# Reshaping an antibody against a Bacteroidota endonuclease

The target is an endonuclease from Bacteroidota: MPVVFVYALKNDLNSEVYVGMTSELDRRLQEHNKGKNRYTKAFRPWKIFFSESHPDFISARVREKYLKTASGKNWLKKQPGFLS

The starting antibody Fv, with heavy (H:) and light (L:) chains each numbered sequentially: VH: QVQLVESGGGVVRPGRSLRLSCAASGFTFSDYSMNWVRQAPGKGLEWVAYIFYNGKLKYYRDSVKGRFTISRDDSKNTLYLQMNSLRTEDTAVYYCAREHNPDPEEPDFDYGMDVWGLGTTVTVSS VL: DIVMTQSPLSLSVTPGEPASISCRSSQSVVDDGGDSRLDWYLQKPGHSPQLLIYLASNRFSGVPDRFSGSGSGTEYTLKISRVEAEDVGVYYCMQSLDDKNTFGQGTKLEIK

Computed backbone of the complex, before any changes:
Amino acid sequence: MPVVFVYALKNDLNSEVYVGMTSELDRRLQEHNKGKNRYTKAFRPWKIFFSESHPDFISARVREKYLKTASGKNWLKKQPGFLS
Amino acid sequence: QVQLVESGGGVVRPGRSLRLSCAASGFTFSDYSMNWVRQAPGKGLEWVAYIFYNGKLKYYRDSVKGRFTISRDDSKNTLYLQMNSLRTEDTAVYYCAREHNPDPEEPDFDYGMDVWGLGTTVTVSS
Amino acid sequence: DIVMTQSPLSLSVTPGEPASISCRSSQSVVDDGGDSRLDWYLQKPGHSPQLLIYLASNRFSGVPDRFSGSGSGTEYTLKISRVEAEDVGVYYCMQSLDDKNTFGQGTKLEIK
Repeated sequence: MPVVFVYALKNDLNSEVYVGMTSELDRRLQEHNKGKNRYTKAFRPWKIFFSESHPDFISARVREKYLKTASGKNWLKKQPGFLS
Repeated sequence: QVQLVESGGGVVRPGRSLRLSCAASGFTFSDYSMNWVRQAPGKGLEWVAYIFYNGKLKYYRDSVKGRFTISRDDSKNTLYLQMNSLRTEDTAVYYCAREHNPDPEEPDFDYGMDVWGLGTTVTVSS
Repeated sequence: DIVMTQSPLSLSVTPGEPASISCRSSQSVVDDGGDSRLDWYLQKPGHSPQLLIYLASNRFSGVPDRFSGSGSGTEYTLKISRVEAEDVGVYYCMQSLDDKNTFGQGTKLEIK
């Protein structure tokens, strides 16, 4: 079964974190950096600093929704990939 | 059943204010970017404003920028349009519209407006 | 602003015959990923608009296959292979490439 990734993006322009989900990380990153999402387009370029795999869409969606909250984004900003 | 219902329209004099509401039901409102689109009597469609689903990005047509404010309250499943300093050229039916998410398993991108309300009428006249 | 120009503005069609509506943009509406940010809508008399086509060529769910969209860059076309009575209304293209969405002026389709 294909895995679903929950991922987080950072940029060099501000401290914003964008959280999403996808079945293919490299394609999704390219889509953000090519301006397909109106929000992330404004702060390009982005890079993935966090990802975790999930066995299905439902578990990924629950995690994605948590990580989109203020608490979830604060947790993400403490991850090693964000600080480097 | 997915539904959008606009309210708050009315007849007002130039320079006055109105607030439009759009009540959403039948879907997870907080997942969707939203638009206001208007149509003057006998005229074509005119996009007015956009709000991204996280509430942090808003766009306006130039003729309403500085006068209109789009906002959302996800706890009430409601989209708003605050219209200040109304002008006669703002007279129209105002629709709210939901952005289309063609792949709910990869929800980051929306294309087109798939659900529209029935509209609420705003008339600005002296 | 990206200006969207439709032609014709009015169209009278015999039932069962094809129809074609064009939409020209003042600049390319293709994003960096190669997607044409161009949608088509139909507004039937007395109704709210409904989505027909998104990303230039993708039929929205439930739209009959007699509707098709094509084009690239600045020129786009909506085709109806065999017009039916329920196709009457005003057709709009809309671009969503830049910060501001813009509609074409509309094409009224009537049955003769």

Every structure and binding outcome here is computed rather than measured.

## 1. Candidate H:F109H + L:R37Y

Problem: H:Phe109 nestles among the target's Arg28, Glu31, His32, Lys36 and Asn37 (target residues carry no prefix). L:Arg37 rests against Lys36 and hydrogen-bonds to its backbone. True or false: H:F109H + L:R37Y binds less tightly than the starting design.

Solution: True, predicted binding is far weaker. No reliable pose emerges, so the two changes cannot be judged by their contacts.

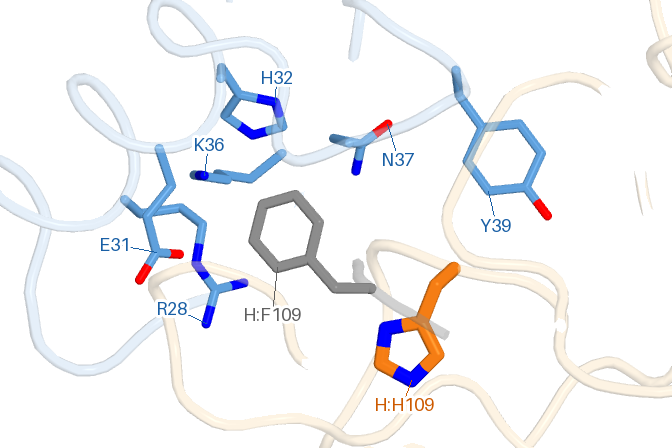
H:F109H among Arg28, His32 and Lys36, with the old side chain gray, the new one orange and target residues blue. Each close-up shows one of several predicted models, with close polar atoms joined by dashes; the text follows the consensus of the predictions, so the two can differ.

## 2. Candidate H:P107S + L:D99I

Problem: H:Pro107 lies against Met21, while L:Asp99 grazes Arg38. What is the net effect of H:P107S + L:D99I?

Solution: A net loss in predicted binding. H:Ser107 hydrogen-bonds to Glu64 and the Met21 backbone, while L:Ile99 finds no lasting partner. Elsewhere, L:Asp32 loses its salt bridge to Arg44 and L:Asp98 its backbone hydrogen bond to Arg38, which may outweigh the gains.

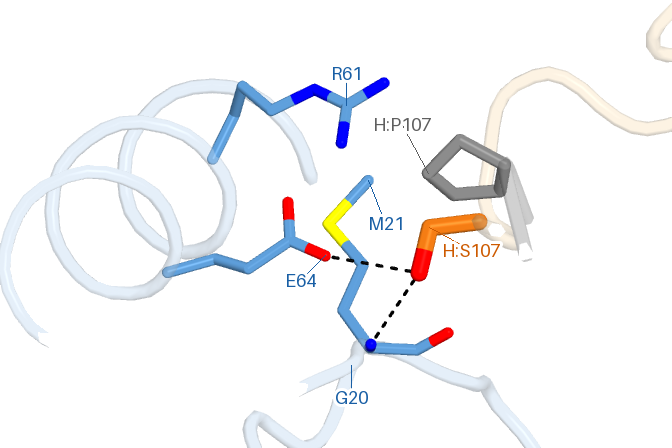
H:P107S beside Met21, Arg61 and Glu64.

## 3. Candidate H:N54L

Problem: H:Asn54, in CDR-H2, leans on Tyr39. What happens to affinity with H:N54L?

Solution: Predicted affinity falls, and the binding pose becomes uncertain. Leucine is similar in size, so asparagine's polarity or backbone preferences may matter.

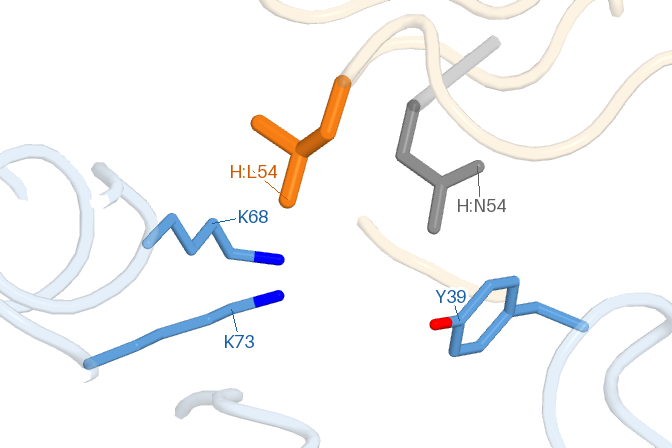
H:N54L near Tyr39, Lys68 and Lys73.

## 4. Candidate H:Y50D

Problem: H:Tyr50, also in CDR-H2, presses against Arg38. Is H:Y50D an improvement or a regression?

Solution: A large predicted regression, with no dependable pose. Aspartate complements arginine's charge, but probably cannot replace the broad surface of an aromatic ring.

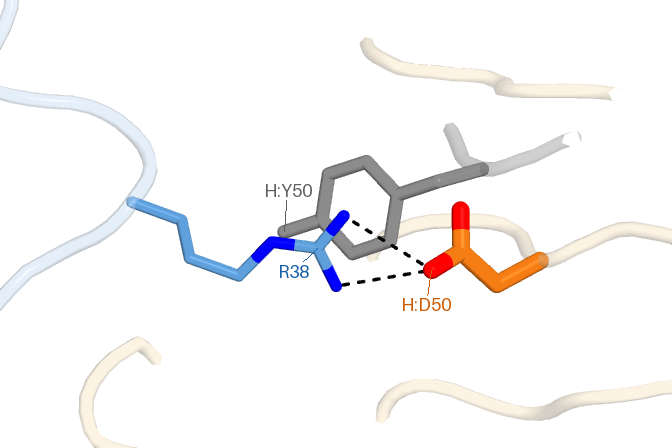
H:Y50D beside Arg38.

## 5. Candidate H:Y50E

Problem: H:Y50E replaces the same ring against Arg38 with a longer acid. Would it make the binder better?

Solution: Probably not; modelled binding looks far worse, and the pose is again unsettled. The two acids together suggest that tyrosine's packing matters more here than an opposite charge.

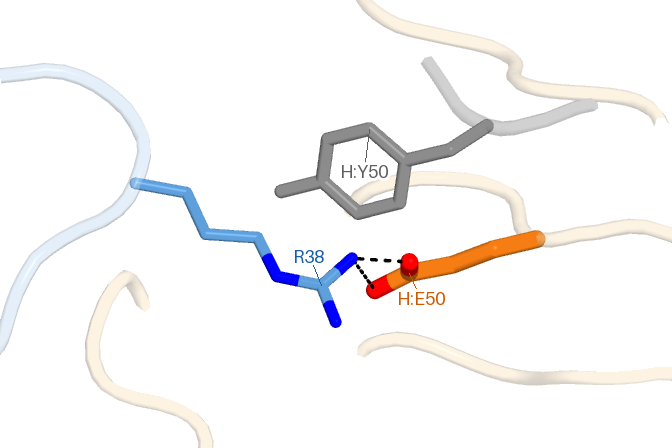
H:Y50E beside Arg38.

## 6. Candidate H:F109I + L:G33K + L:S96G + L:D98Y

Problem: H:Phe109 fills the site around His32, L:Gly33 skims Lys34 and Lys36, and L:Ser96 and L:Asp98 make backbone hydrogen bonds to Arg38. True or false: this candidate binds less tightly than the best design so far.

Solution: True, by a wide predicted margin. No trustworthy pose is found. Losing the ring or adding lysine near target lysines could hurt, but neither effect is isolated.

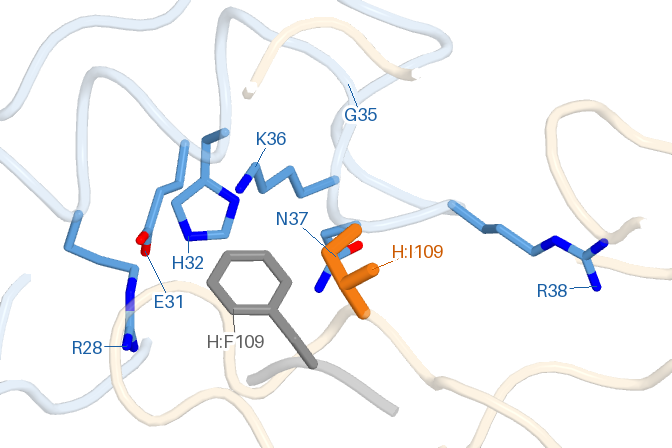
H:F109I, overlaid on the earlier design's pose, among Arg28, His32 and Asn37.

## 7. Candidate H:E105F + H:P107R

Problem: In CDR-H3, H:Glu105 touches Phe57 and H:Pro107 touches Met21. What is the net effect of H:E105F + H:P107R?

Solution: A net gain in predicted binding, and both changes carry forward. H:Phe105 spreads across Val4, Thr22, Ser23 and Phe57, and its backbone hydrogen-bonds to Arg28. H:Tyr59 now meets Arg38. The added packing plausibly offsets placing H:Arg107 near the like-charged Arg61.

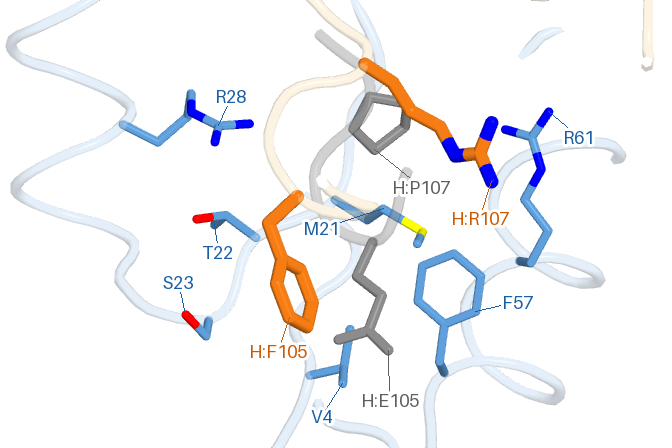
H:E105F + H:P107R with Val4, Met21, Phe57 and Arg61.

## 8. Candidate H:Y53F + H:Y59H + H:D108T + L:D31E

Problem: H:Tyr53 hydrogen-bonds to Tyr18 and Lys68, H:Tyr59 meets Arg38, and L:Asp31 brushes Lys36. H:Asp108 hydrogen-bonds to Tyr7, Tyr18 and Asn37 and pairs with Arg28. Is this candidate an improvement or a regression?

Solution: A predicted regression. L:Glu31 gains a salt bridge to Lys36, but H:Phe53 only grazes Lys68 and H:His59 lets go of Arg38. H:Thr108 bonds to just Tyr18 and Asn37. The thinner polar network is a likely cause.

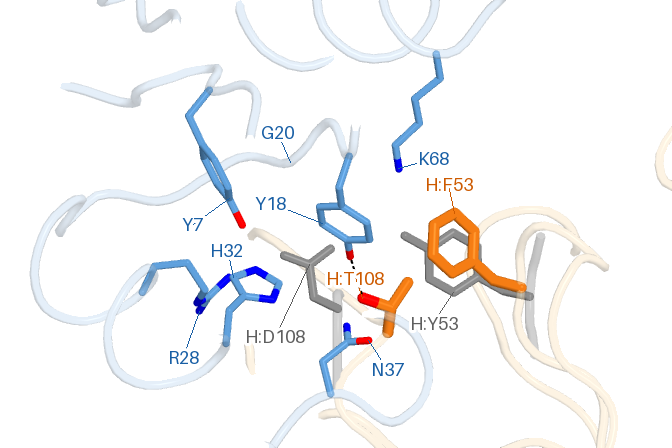
H:D108T + H:Y53F with Tyr7, Tyr18, Arg28 and Lys68.

## 9. Candidate H:L57I + H:Y59I

Problem: H:Leu57 covers Arg38 and Tyr39, and H:Tyr59 flanks Arg38. Would H:L57I + H:Y59I make the binder better?

Solution: Probably not; computed binding is much worse. H:Ile59 still reaches Arg38, but H:Ile57 keeps only Tyr39, and H:Phe52 slips off Tyr18. Side chains that branch close to the backbone may fit this surface poorly.

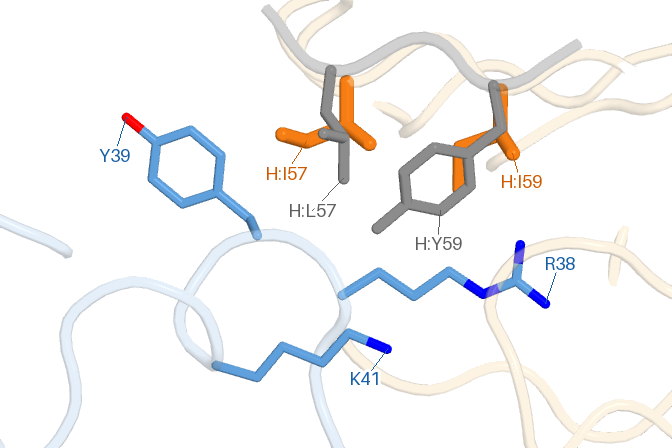
H:L57I + H:Y59I with Arg38, Tyr39 and Lys41.

## 10. Candidate H:L57W + H:F109N

Problem: H:Leu57 sits on Arg38 and Tyr39, and H:Phe109 on the patch around His32. What happens to affinity with H:L57W + H:F109N?

Solution: Predicted affinity falls sharply, leaving no convincing pose. Tryptophan may crowd one site, or asparagine underfill the other.

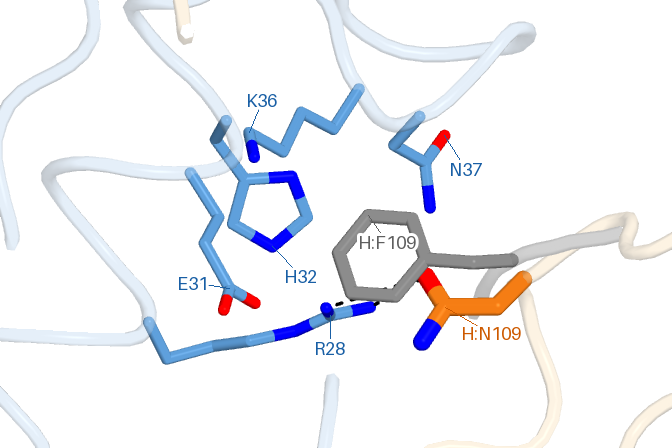
H:F109N among Arg28, Glu31, His32, Lys36 and Asn37.

## 11. Candidate H:D31N + H:F52Y + L:G33Y + L:D35W

Problem: H:Asp31 and L:Asp35 form salt bridges with Arg61 and Lys36, respectively. H:Phe52 contacts Tyr18, Asn37 and Tyr39, while L:Gly33 skims Lys34 and Lys36. True or false: this candidate binds less tightly than the best design so far.

Solution: True, it is predicted to bind far less tightly. Its placement is too uncertain to read contacts, but removing salt-bridging acids and adding bulk to CDR-L1 are both plausible causes.

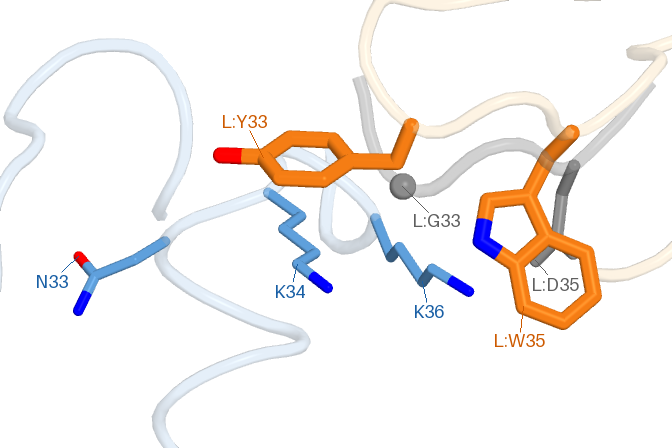
L:G33Y + L:D35W, overlaid on the earlier design's pose, near Asn33, Lys34 and Lys36.

## 12. Candidate H:N54M + H:Y59D

Problem: H:Asn54 leans on Tyr39, and H:Tyr59 on Arg38. What is the net effect of H:N54M + H:Y59D?

Solution: A net loss in modelled binding. H:Asp59 forms a salt bridge with Arg38, but H:Met54 shifts to Lys68, H:Lys56 also leaves Tyr39, and L:Asp98 loses its bond to Arg38. The new charge pair apparently cannot compensate.

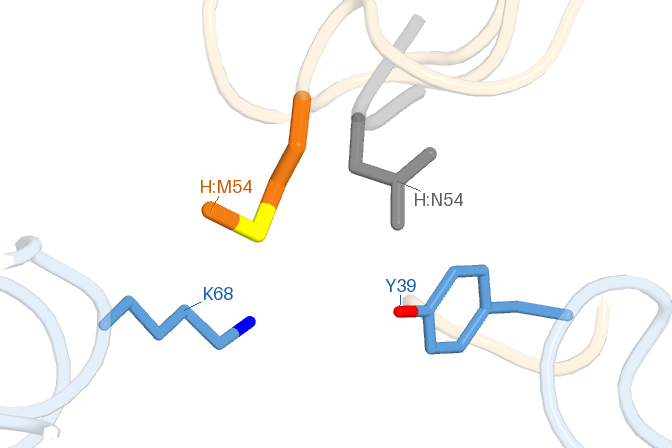
H:N54M with Tyr39 and Lys68.

## 13. Candidate L:R37K

Problem: In the best design so far, L:Arg37 only brushes Lys36. What happens to affinity with L:R37K?

Solution: Predicted affinity holds roughly steady, and the change is not kept. L:Lys37 makes no persistent contact, so this charge-preserving swap probably gives up little.

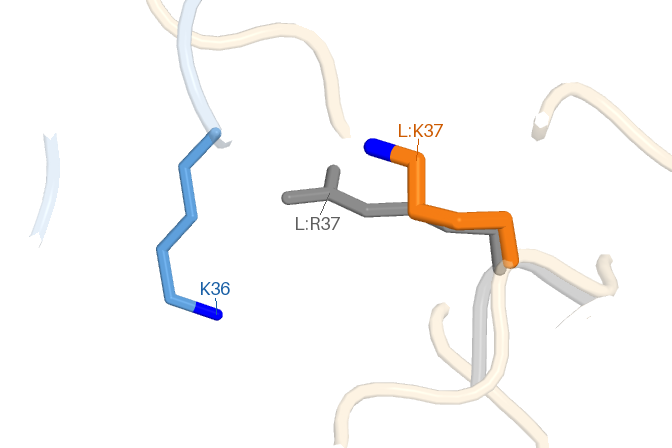
L:R37K near Lys36.

## 14. Candidate H:F52Y + H:Y53D + H:F105Y + H:R107P

Problem: H:Phe52 contacts Tyr18, Asn37 and Tyr39, and H:Tyr53 bonds to Tyr18 and Lys68. H:Phe105 covers the Phe57 patch, while H:Arg107 sits near Arg61. Is this candidate an improvement or a regression?

Solution: A predicted improvement, and all four changes carry forward. H:Tyr52 keeps its packing and adds hydrogen bonds to Tyr18 and Asn37. The restored H:Pro107 rests on Met21 and Arg61, its backbone bonding to Arg28. These gains, with less charge repulsion, may outweigh H:Asp53 losing contact and H:Tyr105 retaining only Phe57. H:F52Y also appears in candidate 11, a reminder that a group's outcome says little about each member.

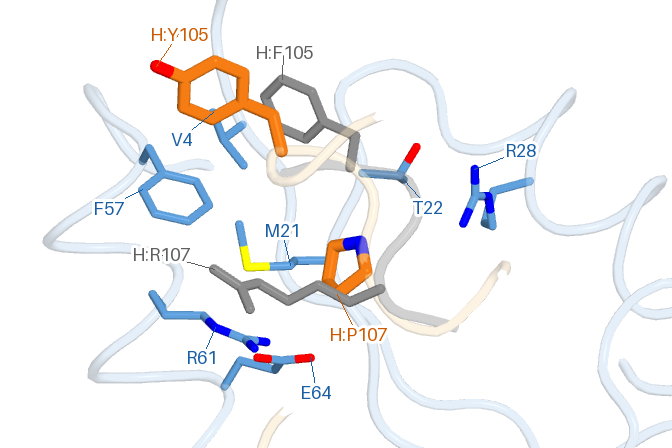
H:F105Y + H:R107P with Met21, Arg28, Phe57 and Arg61.

## 15. Candidate H:D110Y

Problem: H:Asp110, in CDR-H3, has no stable contact with the target. Would H:D110Y make the binder better?

Solution: Probably, yes; predicted binding improves, and the change is kept. H:Tyr110 has no stable partner on the target either, so contacts do not explain the gain.

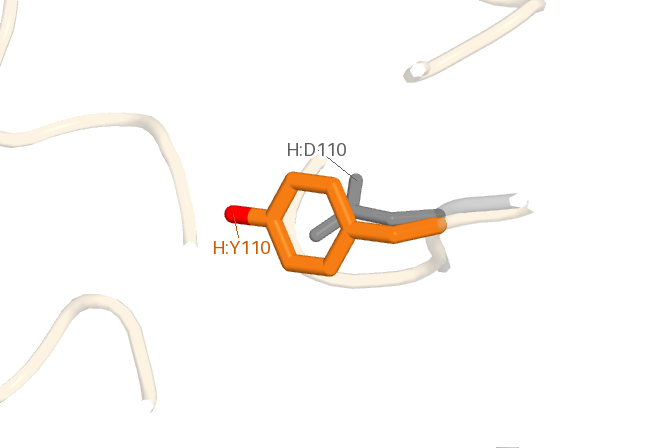
H:D110Y, with no target residue close enough to draw.

## What this target wants

The best design overall carries H:F52Y + H:Y53D + H:E105Y + H:D110Y. Its interface is modelled with confidence, and its predicted binding is far better than at the start.

Its sequence: VH: QVQLVESGGGVVRPGRSLRLSCAASGFTFSDYSMNWVRQAPGKGLEWVAYIYDNGKLKYYRDSVKGRFTISRDDSKNTLYLQMNSLRTEDTAVYYCAREHNPDPYEPDFYYGMDVWGLGTTVTVSS VL: DIVMTQSPLSLSVTPGEPASISCRSSQSVVDDGGDSRLDWYLQKPGHSPQLLIYLASNRFSGVPDRFSGSGSGTEYTLKISRVEAEDVGVYYCMQSLDDKNTFGQGTKLEIK

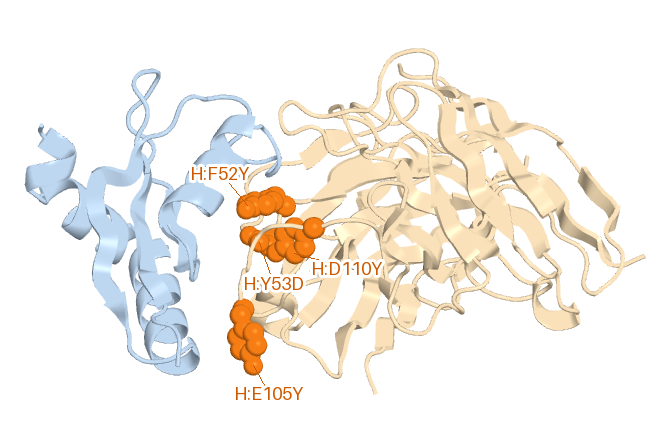
The final complex, with the target pale blue, the binder pale orange and side chains that differ from the start as orange spheres.

The predictions favor close packing, much of it aromatic: H:Phe109 against the His32 patch, H:Tyr50, H:Leu57 and H:Tyr59 around Arg38, and a ring at H:105 against Phe57. H:Tyr52 adds hydrogen bonds, H:Asn54 suits Tyr39, and H:Pro107 fits against Met21. Tyrosine is preferred to aspartate at H:110 for reasons that remain unclear.

They also favor keeping the acids that meet this basic surface: H:Asp31 with Arg61 and Lys65, H:Glu106 with Arg27 and Arg28, H:Asp108 with Lys68, and the CDR-L1 aspartates with Lys36 and Arg44. CDR-L3 supplies backbone hydrogen bonds to Arg38 and Lys41.

The predictions argue against acids at H:50 and leucine at H:54. With less certainty, because the changes come in groups, they also discourage replacing H:Phe109, H:Leu57 or H:Tyr59, or crowding CDR-L1. Even on this positively charged target, trading a well-packed ring for a negative charge is expected to cost more than it gains.